# Fitting a helical minibinder to a ferredoxin domain

The surface this binder covers is a stretch of beta strands and neighbouring loops on a (2Fe-2S) ferredoxin domain-containing protein from a Pyrinomonadaceae bacterium. Leucines, a tyrosine and a proline offer greasy footholds, mixed with a histidine, a serine and lysines. The 88-residue minibinder meets them with its first and third helices.

Target sequence: MSRMKKLAAHVLVCTHKTCQEQGAKKSLKELKRALKECVPEGELVLISKVKCLDQCGRGPVVAVYPAGVWYGKVDEVGARAIVKEHLCAGRVARELKILRELKTNEGA

Starting binder: MDDEEEFKLFLDIMLIVINELKERVAEMKSGGENSEDLDFFDSFLDSLIFEANDLKNKPNTDEAFEIFIEDFVYIEEIFEELEEEYGN

Folding the sequences together gives this model.
């Protein structure tokens, strides 16, 4: 029986004290709700809580891999944008605050 | 990024998550609360670290990775329960 799911993304939500004070719990809940509505069949998106993303004062911080894009100030609206655009449509949500973006090596 | 680099990146990210949970469990234990539940979870995390490193060395089976993912998703649920009991 086909049960193969392709891991499409791993989303890291910062739960450091600063991000929790800025509403990371609500943003995390909204990420989970929105993902249930649009994740393509046969794909899996993981969401994990981490503390290593602390960007003092710029939270809530959400990082998406394998793209390596770190979004800042992610409230519930931002969480829905990440899900709709980045996770389900495959496009970085450039209207949001981007703190960091992993780049491929182009200088070689 | 090629598929092998992407596969290893996913495992590296999951290892970061697992190791942060290991640190959190160690803090909970050092706070004076000792629990069989904390000990079991700690050992479970150790087994996941072993499995992730094993997958990085022989990434040939989608089935093994799927089983690892199924185990990995449980650590968040288990930790949330432990955090409610011991995380004050």
């Amino acid at each position: 029986m086909s049960r193969m799911k392709k891991l499409a993304a791993h989303v890291l939500v910062c739960t450091h004290k600063t991000c929790q004070e800025q509403g990371a719990k609500k943003s995390l809940k909204e990420l989970k709700r929105a993902l249930k509505e649009c994740v393509p069949e046969g794909e899996l998106v993981l969401i994990s809580k981490v503390k290593c993303l602390d960007q003092c004062g710029r939270g809530p911080v959400v990082a998406v891999y394998p793209a390596g894009v770190w979004y800042g100030k992610v409230d519930e609206v931002g969480a829905r944008a990440i899900v709709k655009e980045h996770l389900c449509a495959g496009r970085v949500a450039r209207e949001l605050k981007i703190l960091r973006e992993l780049k491929t090596n182009e200088g070689a | 990024m090629d598929d092998e680099e992407e596969f290893k990146l996913f495992l590296d990210i999951m290892l970061i998550v697992i190791n942060e949970l290991k640190e959190r469990v160690a803090e909970m234990k050092s706070g004076g609360e000792n629990s069989e539940d904390l000990d079991f979870f700690d050992s479970f995390l150790d087994s996941l670290i072993f499995e992730a490193n094993d997958l990085k060395n022989k990434p040939n089976t989608d089935e093994a990775f799927e089983i690892f993912i199924e185990d990995f998703v449980y650590i968040e649920e288990i930790f949330e329960e432990l955090e409610e009991e011991y995380g004050n």

All structures and binding effects here are computed, and would take experiments to confirm. Each mutant is built on the best design so far, called the baseline, and its changes carry forward only if it becomes the new baseline. Target residues are always labelled as such; all others belong to the binder.

## Mutant 1

The predicted binding call for D to S at position 2, M to F at 14 and R to Q at 24 is a gain. On helix 1, M14 only grazes target L7, H10 and L46, whereas the phenylalanine ring rests against all three. Q24 lies against target K51 without arginine's positive charge, probably relieving repulsion. Loop position 2 makes no lasting contact either way. This becomes the baseline.

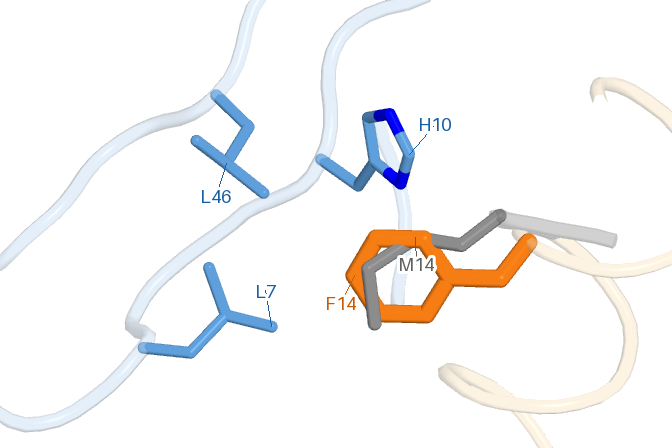
M to F at position 14 beside target L7, H10 and L46, with the old side chain gray, the new one orange and target residues blue. Here and below, any dashes link polar atoms that lie close in one sampled model; the discussion ignores those that don't recur across predictions.

## Mutant 2

With L to I at position 9, F to Y at 65 and E to F at 76, predicted binding is far inferior to the baseline's. I9 still meets target Y65 and P66. On helix 3, Y65 gives up phenylalanine's contact with target L7, and F76 touches target S48 but cannot supply glutamate's hydrogen bond. These two losses are the likelier causes.

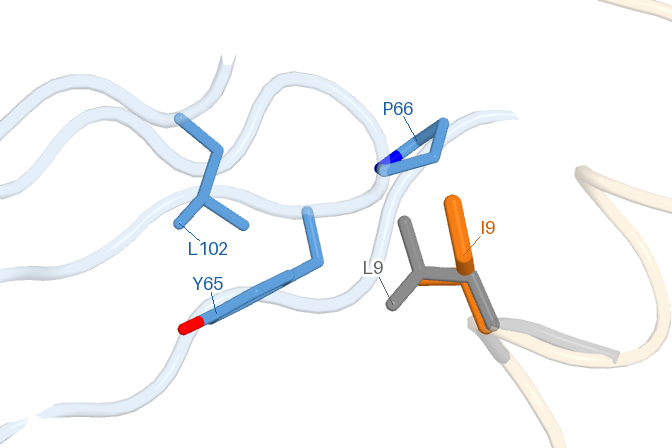
L to I at position 9, with target Y65, P66 and L102.

## Mutant 3

Checked in silico, L to F at position 9, F to Y at 10 and I to F at 16 look like a large downgrade. Y10 gains a hydrogen bond to the backbone of target H10, and F16 reaches target L12 and L53. However, F9 loses target P66, as does E6, and Y10 loses target A9. Three enlarged side chains may keep helix 1 from seating well.

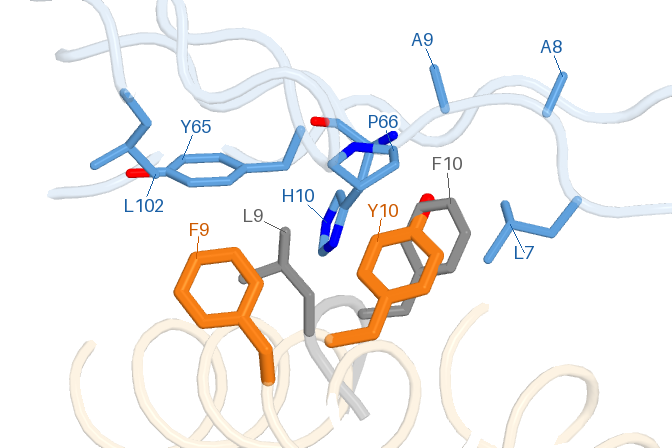
F to Y at position 10 and L to F at 9, with target L7, H10, Y65 and P66.

## Mutant 4

F to M at position 14, E to D at 20 and E to D at 76 together appear inconsequential for predicted binding. M14 keeps target H10 but releases target L7 and L46. D20 hydrogen-bonds to the target backbone at K51 but no longer C52, while D76 moves its bond from target S48 to the backbone of target K49. The thinner packing carries no evident net cost, and the baseline stays.

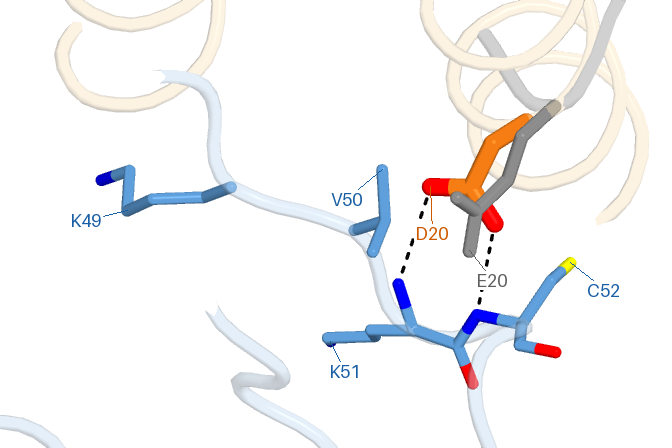
E to D at position 20, with target V50, K51 and C52.

## Mutant 5

For E to R at position 6, I to S at 13 and E to D at 20, the computed call is a gain. R6 still touches target P66 and adds hydrogen bonds to the target backbone at L7 and A8. The small S13 hydrogen-bonds to target H10, leaving target L12 to I16. D20 keeps the backbone bonds to target K51 and C52. The new polar contacts plausibly help, though no change is tested alone. All three enter the baseline.

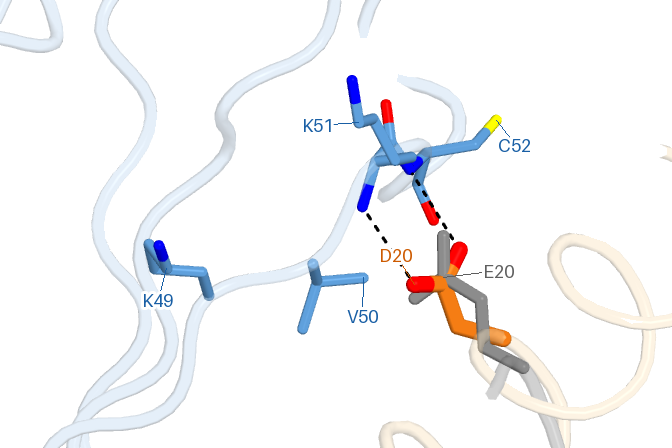
E to D at position 20, beside target K49 through C52.

## Mutant 6

Set against the baseline, the mutant with S to I at position 13, I to W at 69 and N to S at 88 has inferior predicted binding. I13 regains target L12 but forfeits the hydrogen bond to target H10. W69 spreads beyond target L7 onto target R3, L44 and L46, and position 88 stays clear. Extra greasy contact may not repay the lost bond.

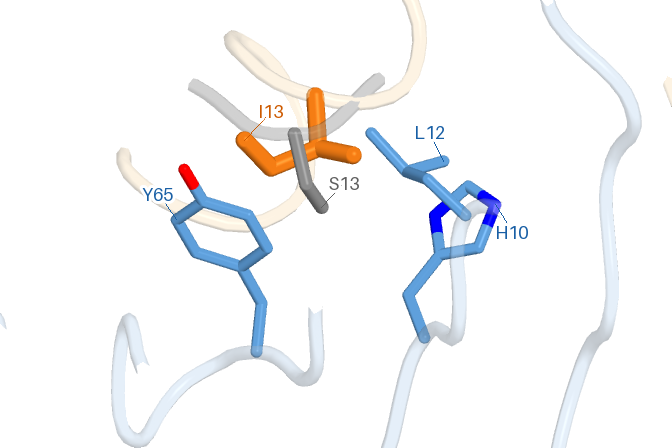
S to I at position 13, with target H10, L12 and Y65.

## Mutant 7

In silico, Q to D at position 24, F to I at 72 and E to M at 76 look like a major downgrade. D24 stays against target K51, but I72 loses the ring's contact with target H10. M76 trades the hydrogen bond to target S48 for packing against target K49. A new salt bridge from E83 to target K51 apparently cannot compensate.

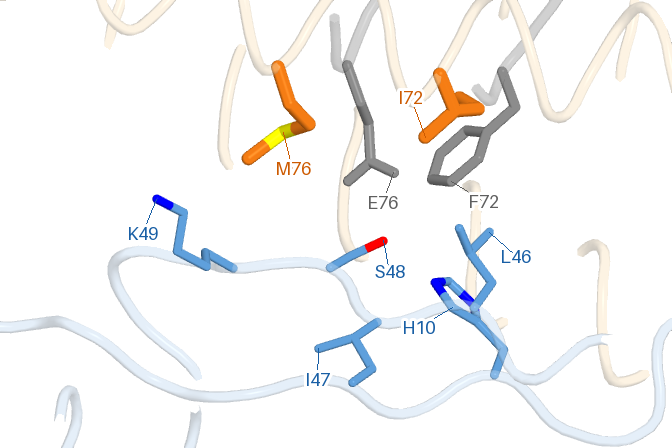
E to M at position 76 and F to I at 72, with target H10, S48 and K49.

## Mutant 8

F to L at position 10, V to M at 73 and E to N at 80 appear detrimental to predicted binding. F10 nestles among target L7, A8, A9, H10, Y65 and P66; leucine retains only target L7 and P66. M73 and N80 merely brush the surface, and I69 slips off target L7. The cost cannot be assigned to any one change.

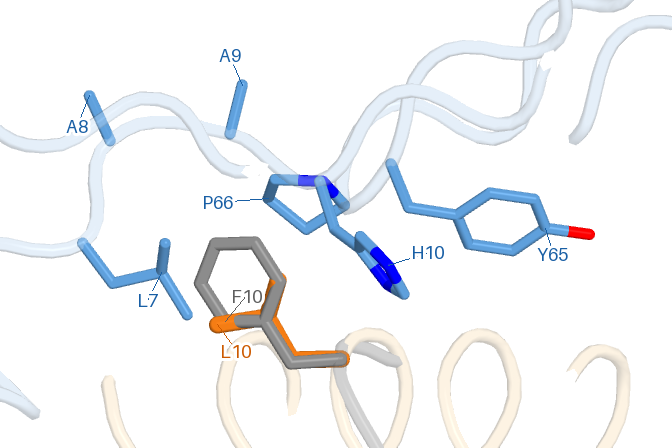
F to L at position 10, with target L7 through H10, Y65 and P66.

## Mutant 9

The predicted call for F to I at position 10, S to Q at 13 and E to S at 76 is a heavy loss. I10 holds only target L7 and P66, Q13 loses the hydrogen bond to target H10, and S76 seems too short to reach target S48. Loosening both helices at once may explain the size of the drop.

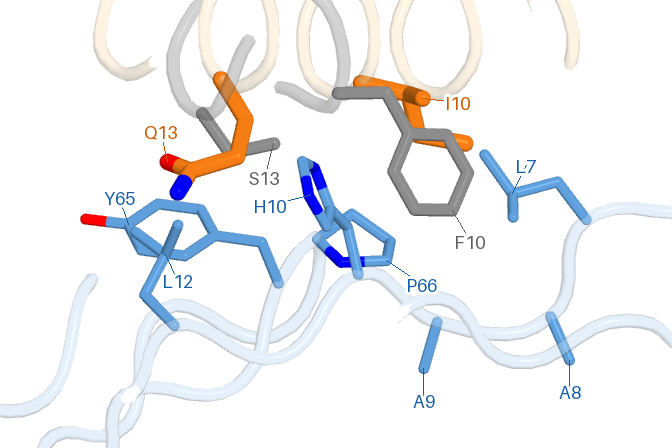
F to I at position 10 and S to Q at 13, with target L7, H10, Y65 and P66.

## Mutant 10

With F to H at position 10, D to E at 20 and N to D at 88, modelled binding falls below the baseline's. The new histidine hydrogen-bonds to the backbone of target L7 but covers less of the pocket. E20 lacks aspartate's backbone bonds to target K51 and C52 here, although glutamate makes them in earlier designs, so length alone is an unlikely explanation. Position 88 remains unengaged.

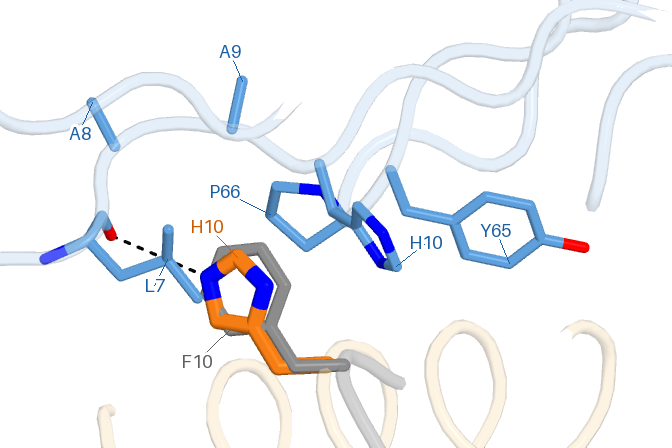
F to H at binder position 10, with target L7, A9 and P66.

## Mutant 11

Checked by computation, L to H at position 9, F to W at 10 and E to R at 66 look like a downgrade. H9 adds a hydrogen bond to the backbone of target P66, but W10 loses target Y65 and R66 leaves target M4. R6 also drops its bond to target L7, perhaps displaced by the bulkier ring nearby.

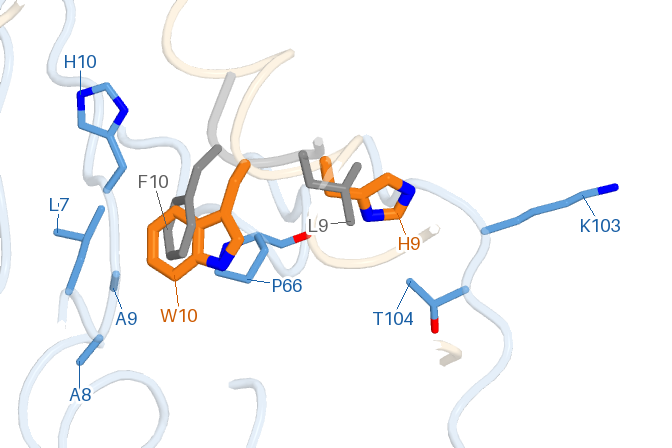
F to W at position 10 and L to H at 9, with target L7, H10 and P66.

## Mutant 12

R to M at position 6, V to N at 17 and E to M at 70 appear harmful to modelled binding. Where valine simply leans on target S48, N17 hydrogen-bonds to target H10 and S48, and M70 settles against target M1 and M4. But M6 cannot make arginine's bonds to the target backbone, which may outweigh those additions.

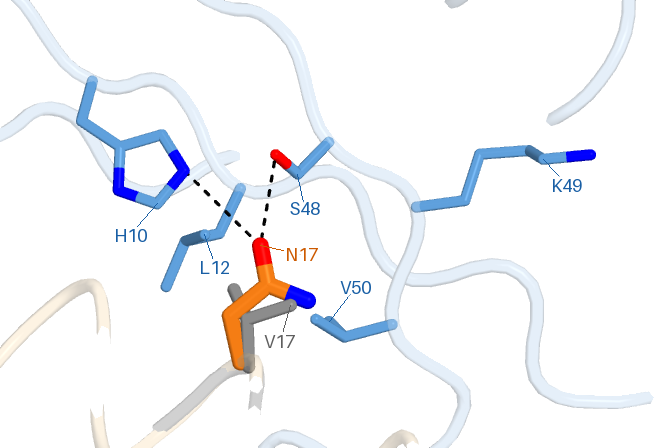
V to N at position 17, with target H10, L12, S48 and V50.

## Mutant 13

For S to M at position 13, E to G at 66 and F to Y at 72, the computed call is a large loss. M13 exchanges the hydrogen bond to target H10 for contact with target L12. G66 lets go of target M4, and glycine may also destabilize helix 3. Y72 forms hydrogen bonds to target H10 and S48 without rescuing the combination.

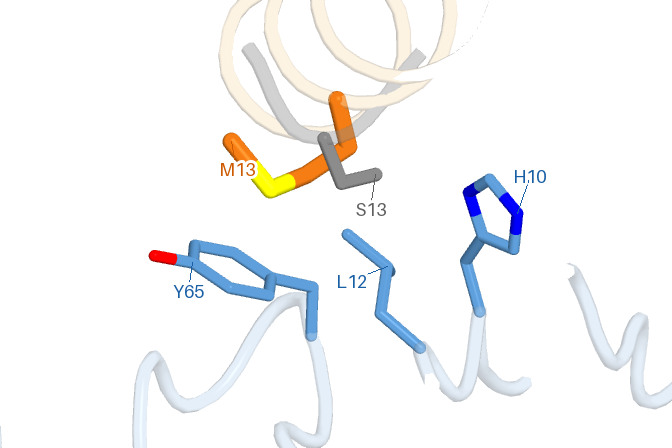
S to M at position 13, with target H10, L12 and Y65.

## Mutant 14

Against the baseline, V to L at position 17, F to K at 72 and N to D at 88 give far inferior predicted binding. L17 touches target S48 as valine does, and position 88 stays out of contact. K72 abandons target H10, making the missing ring the leading suspect. Contacts from E66 and I69 on the same helix disappear too.

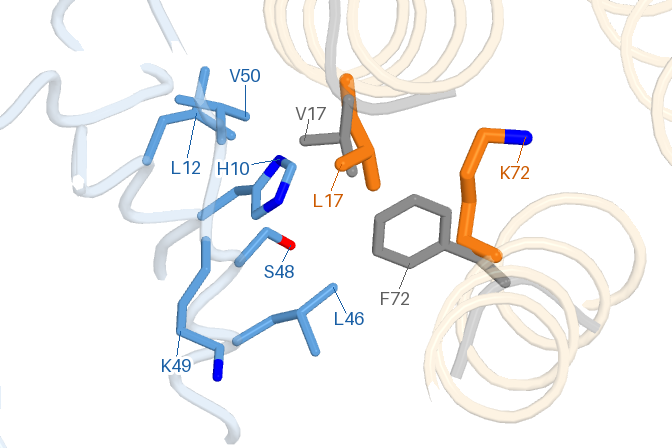
V to L at position 17 and F to K at 72, with target H10, L46 and S48.

## Mutant 15

In silico, M to D at position 1, L to I at 9 and N to Y at 88 look like a downgrade. M1 lies against target P66 and T104, whereas the short, charged D1 finds no stable partner. I9 keeps target P66, and Y88 stays free. Losing the terminal contact may matter, as may F10 parting from target A8 and I69 from target L7.

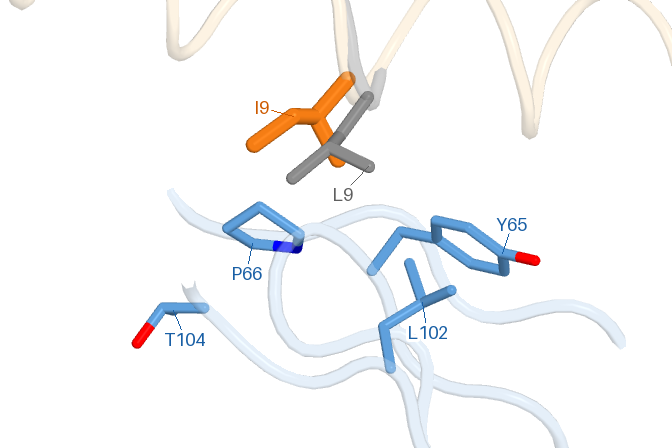
L to I at position 9, with target Y65, P66, L102 and T104.

## Mutant 16

F to L at position 10, E to K at 63 and I to S at 67 appear to make little difference to predicted binding. Positions 63 and 67 are off the interface before and after. L10 loses target A8, A9 and H10 but keeps target L7, Y65 and P66, suggesting that a smaller hydrophobic side chain can suffice. The baseline keeps F10.

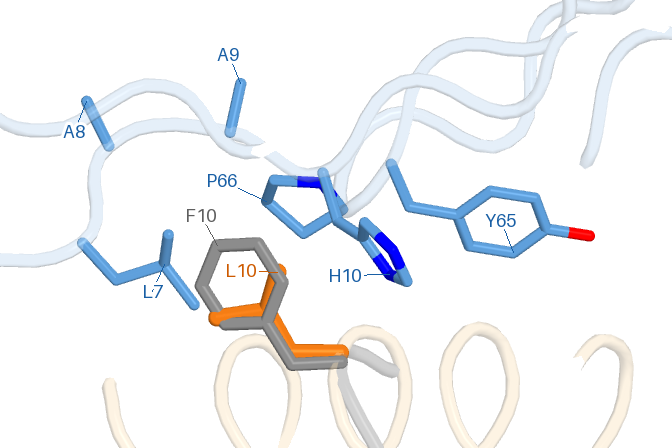
F to L at position 10, with target L7, Y65 and P66.

## Mutant 17

The predicted call for R to E at position 6, F to L at 10 and E to L at 76 is a loss. L10 makes the same contacts as in mutant 16, which points toward the other changes. E6 cannot donate arginine's hydrogen bonds to the target backbone at L7 and A8, and L76 only skims target S48, with no hydrogen bond.

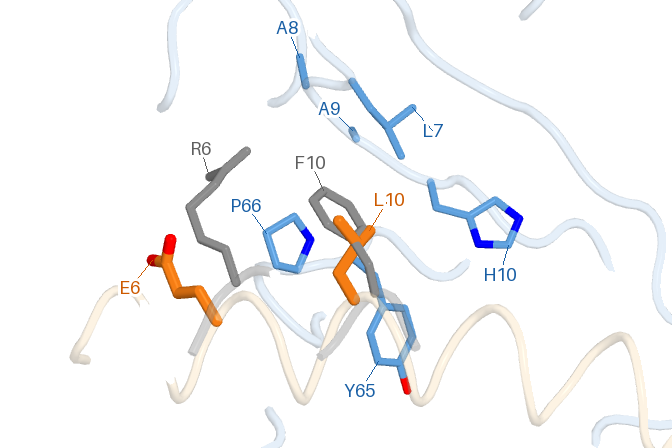
F to L at position 10 and R to E at 6, with target L7, A8 and P66.

## Mutant 18

With M to E at position 1, F to W at 10 and I to A at 69, computed binding is inferior to the baseline's. E1 releases target P66 and T104, and the small A69 falls short of target L7. W10 gains target M4 but loses target Y65. As in the earlier tryptophan mutant, R6 loses its bond to target L7, again suggesting crowding.

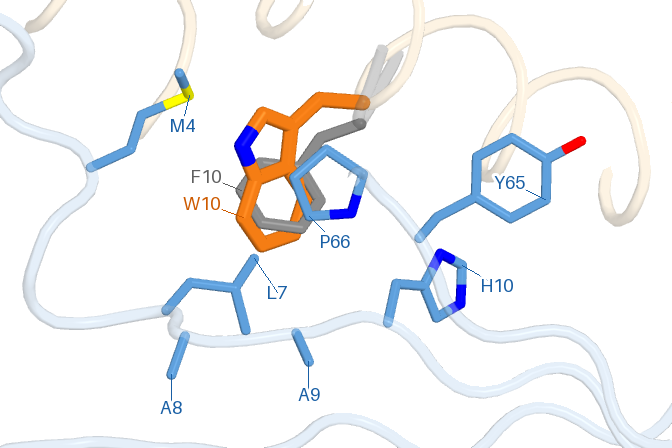
F to W at position 10, with target M4, L7, Y65 and P66.

## Mutant 19

Checked in silico, F to L at position 10, S to A at 43 and E to M at 70 look like a wash. Position 43, on helix 2, is off the interface, and position 70 only grazes target M4 either way. L10 keeps just target L7 and P66, as in mutant 8, so that mutant's predicted loss probably involves its other changes. The baseline stands.

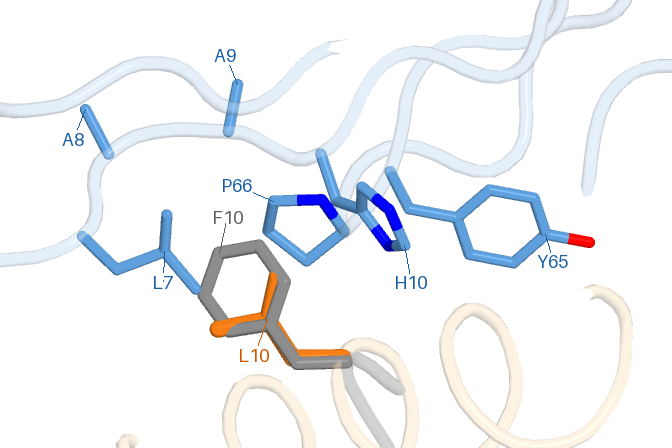
F to L at position 10, beside target L7, H10 and P66.

## What this target wants

The best design is mutant 5, which has a confidently modelled interface and is predicted to bind better than the start. It carries D to S at position 2, E to R at 6, I to S at 13, M to F at 14, E to D at 20 and R to Q at 24.

Final binder: MSDEERFKLFLDSFLIVINDLKEQVAEMKSGGENSEDLDFFDSFLDSLIFEANDLKNKPNTDEAFEIFIEDFVYIEEIFEELEEEYGN

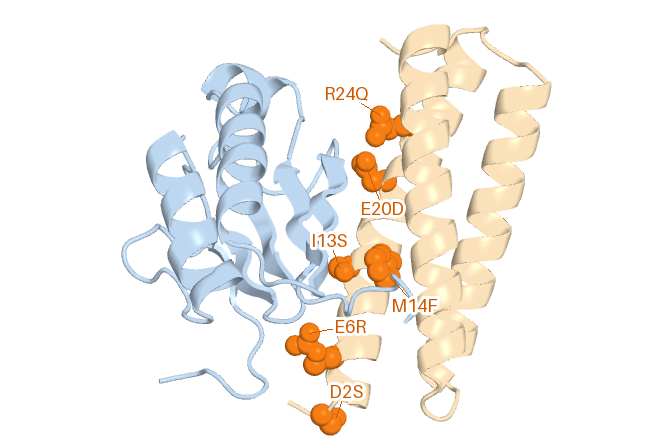
The final complex, with the target pale blue, the binder pale orange and side chains that differ from the start as orange spheres.

On helix 1, the predictions favor hydrophobic packing interleaved with hydrogen bonds: arginine at 6 for the target backbone at L7 and A8, serine at 13 for target H10, and an acidic residue at 20 for the target backbone at K51 and C52. M1 and L9 cover target P66, and neutral Q24 suits target K51. Phenylalanine fits at 10 and 14, though leucine and methionine, respectively, are tolerated in some combinations.

On helix 3, they favor isoleucine at 69 against target L7, phenylalanine at 72 against target H10, and an acidic hydrogen-bond partner at 76 near target S48. Every mutant that replaces F72 fares far worse.

Because the changes come in groups, these preferences are inferences. With that caveat, the predictions argue against larger or more polar rings at 10, bulkier residues at 13, greasy residues at 76, acidic residues at 1 and removing the arginine at 6.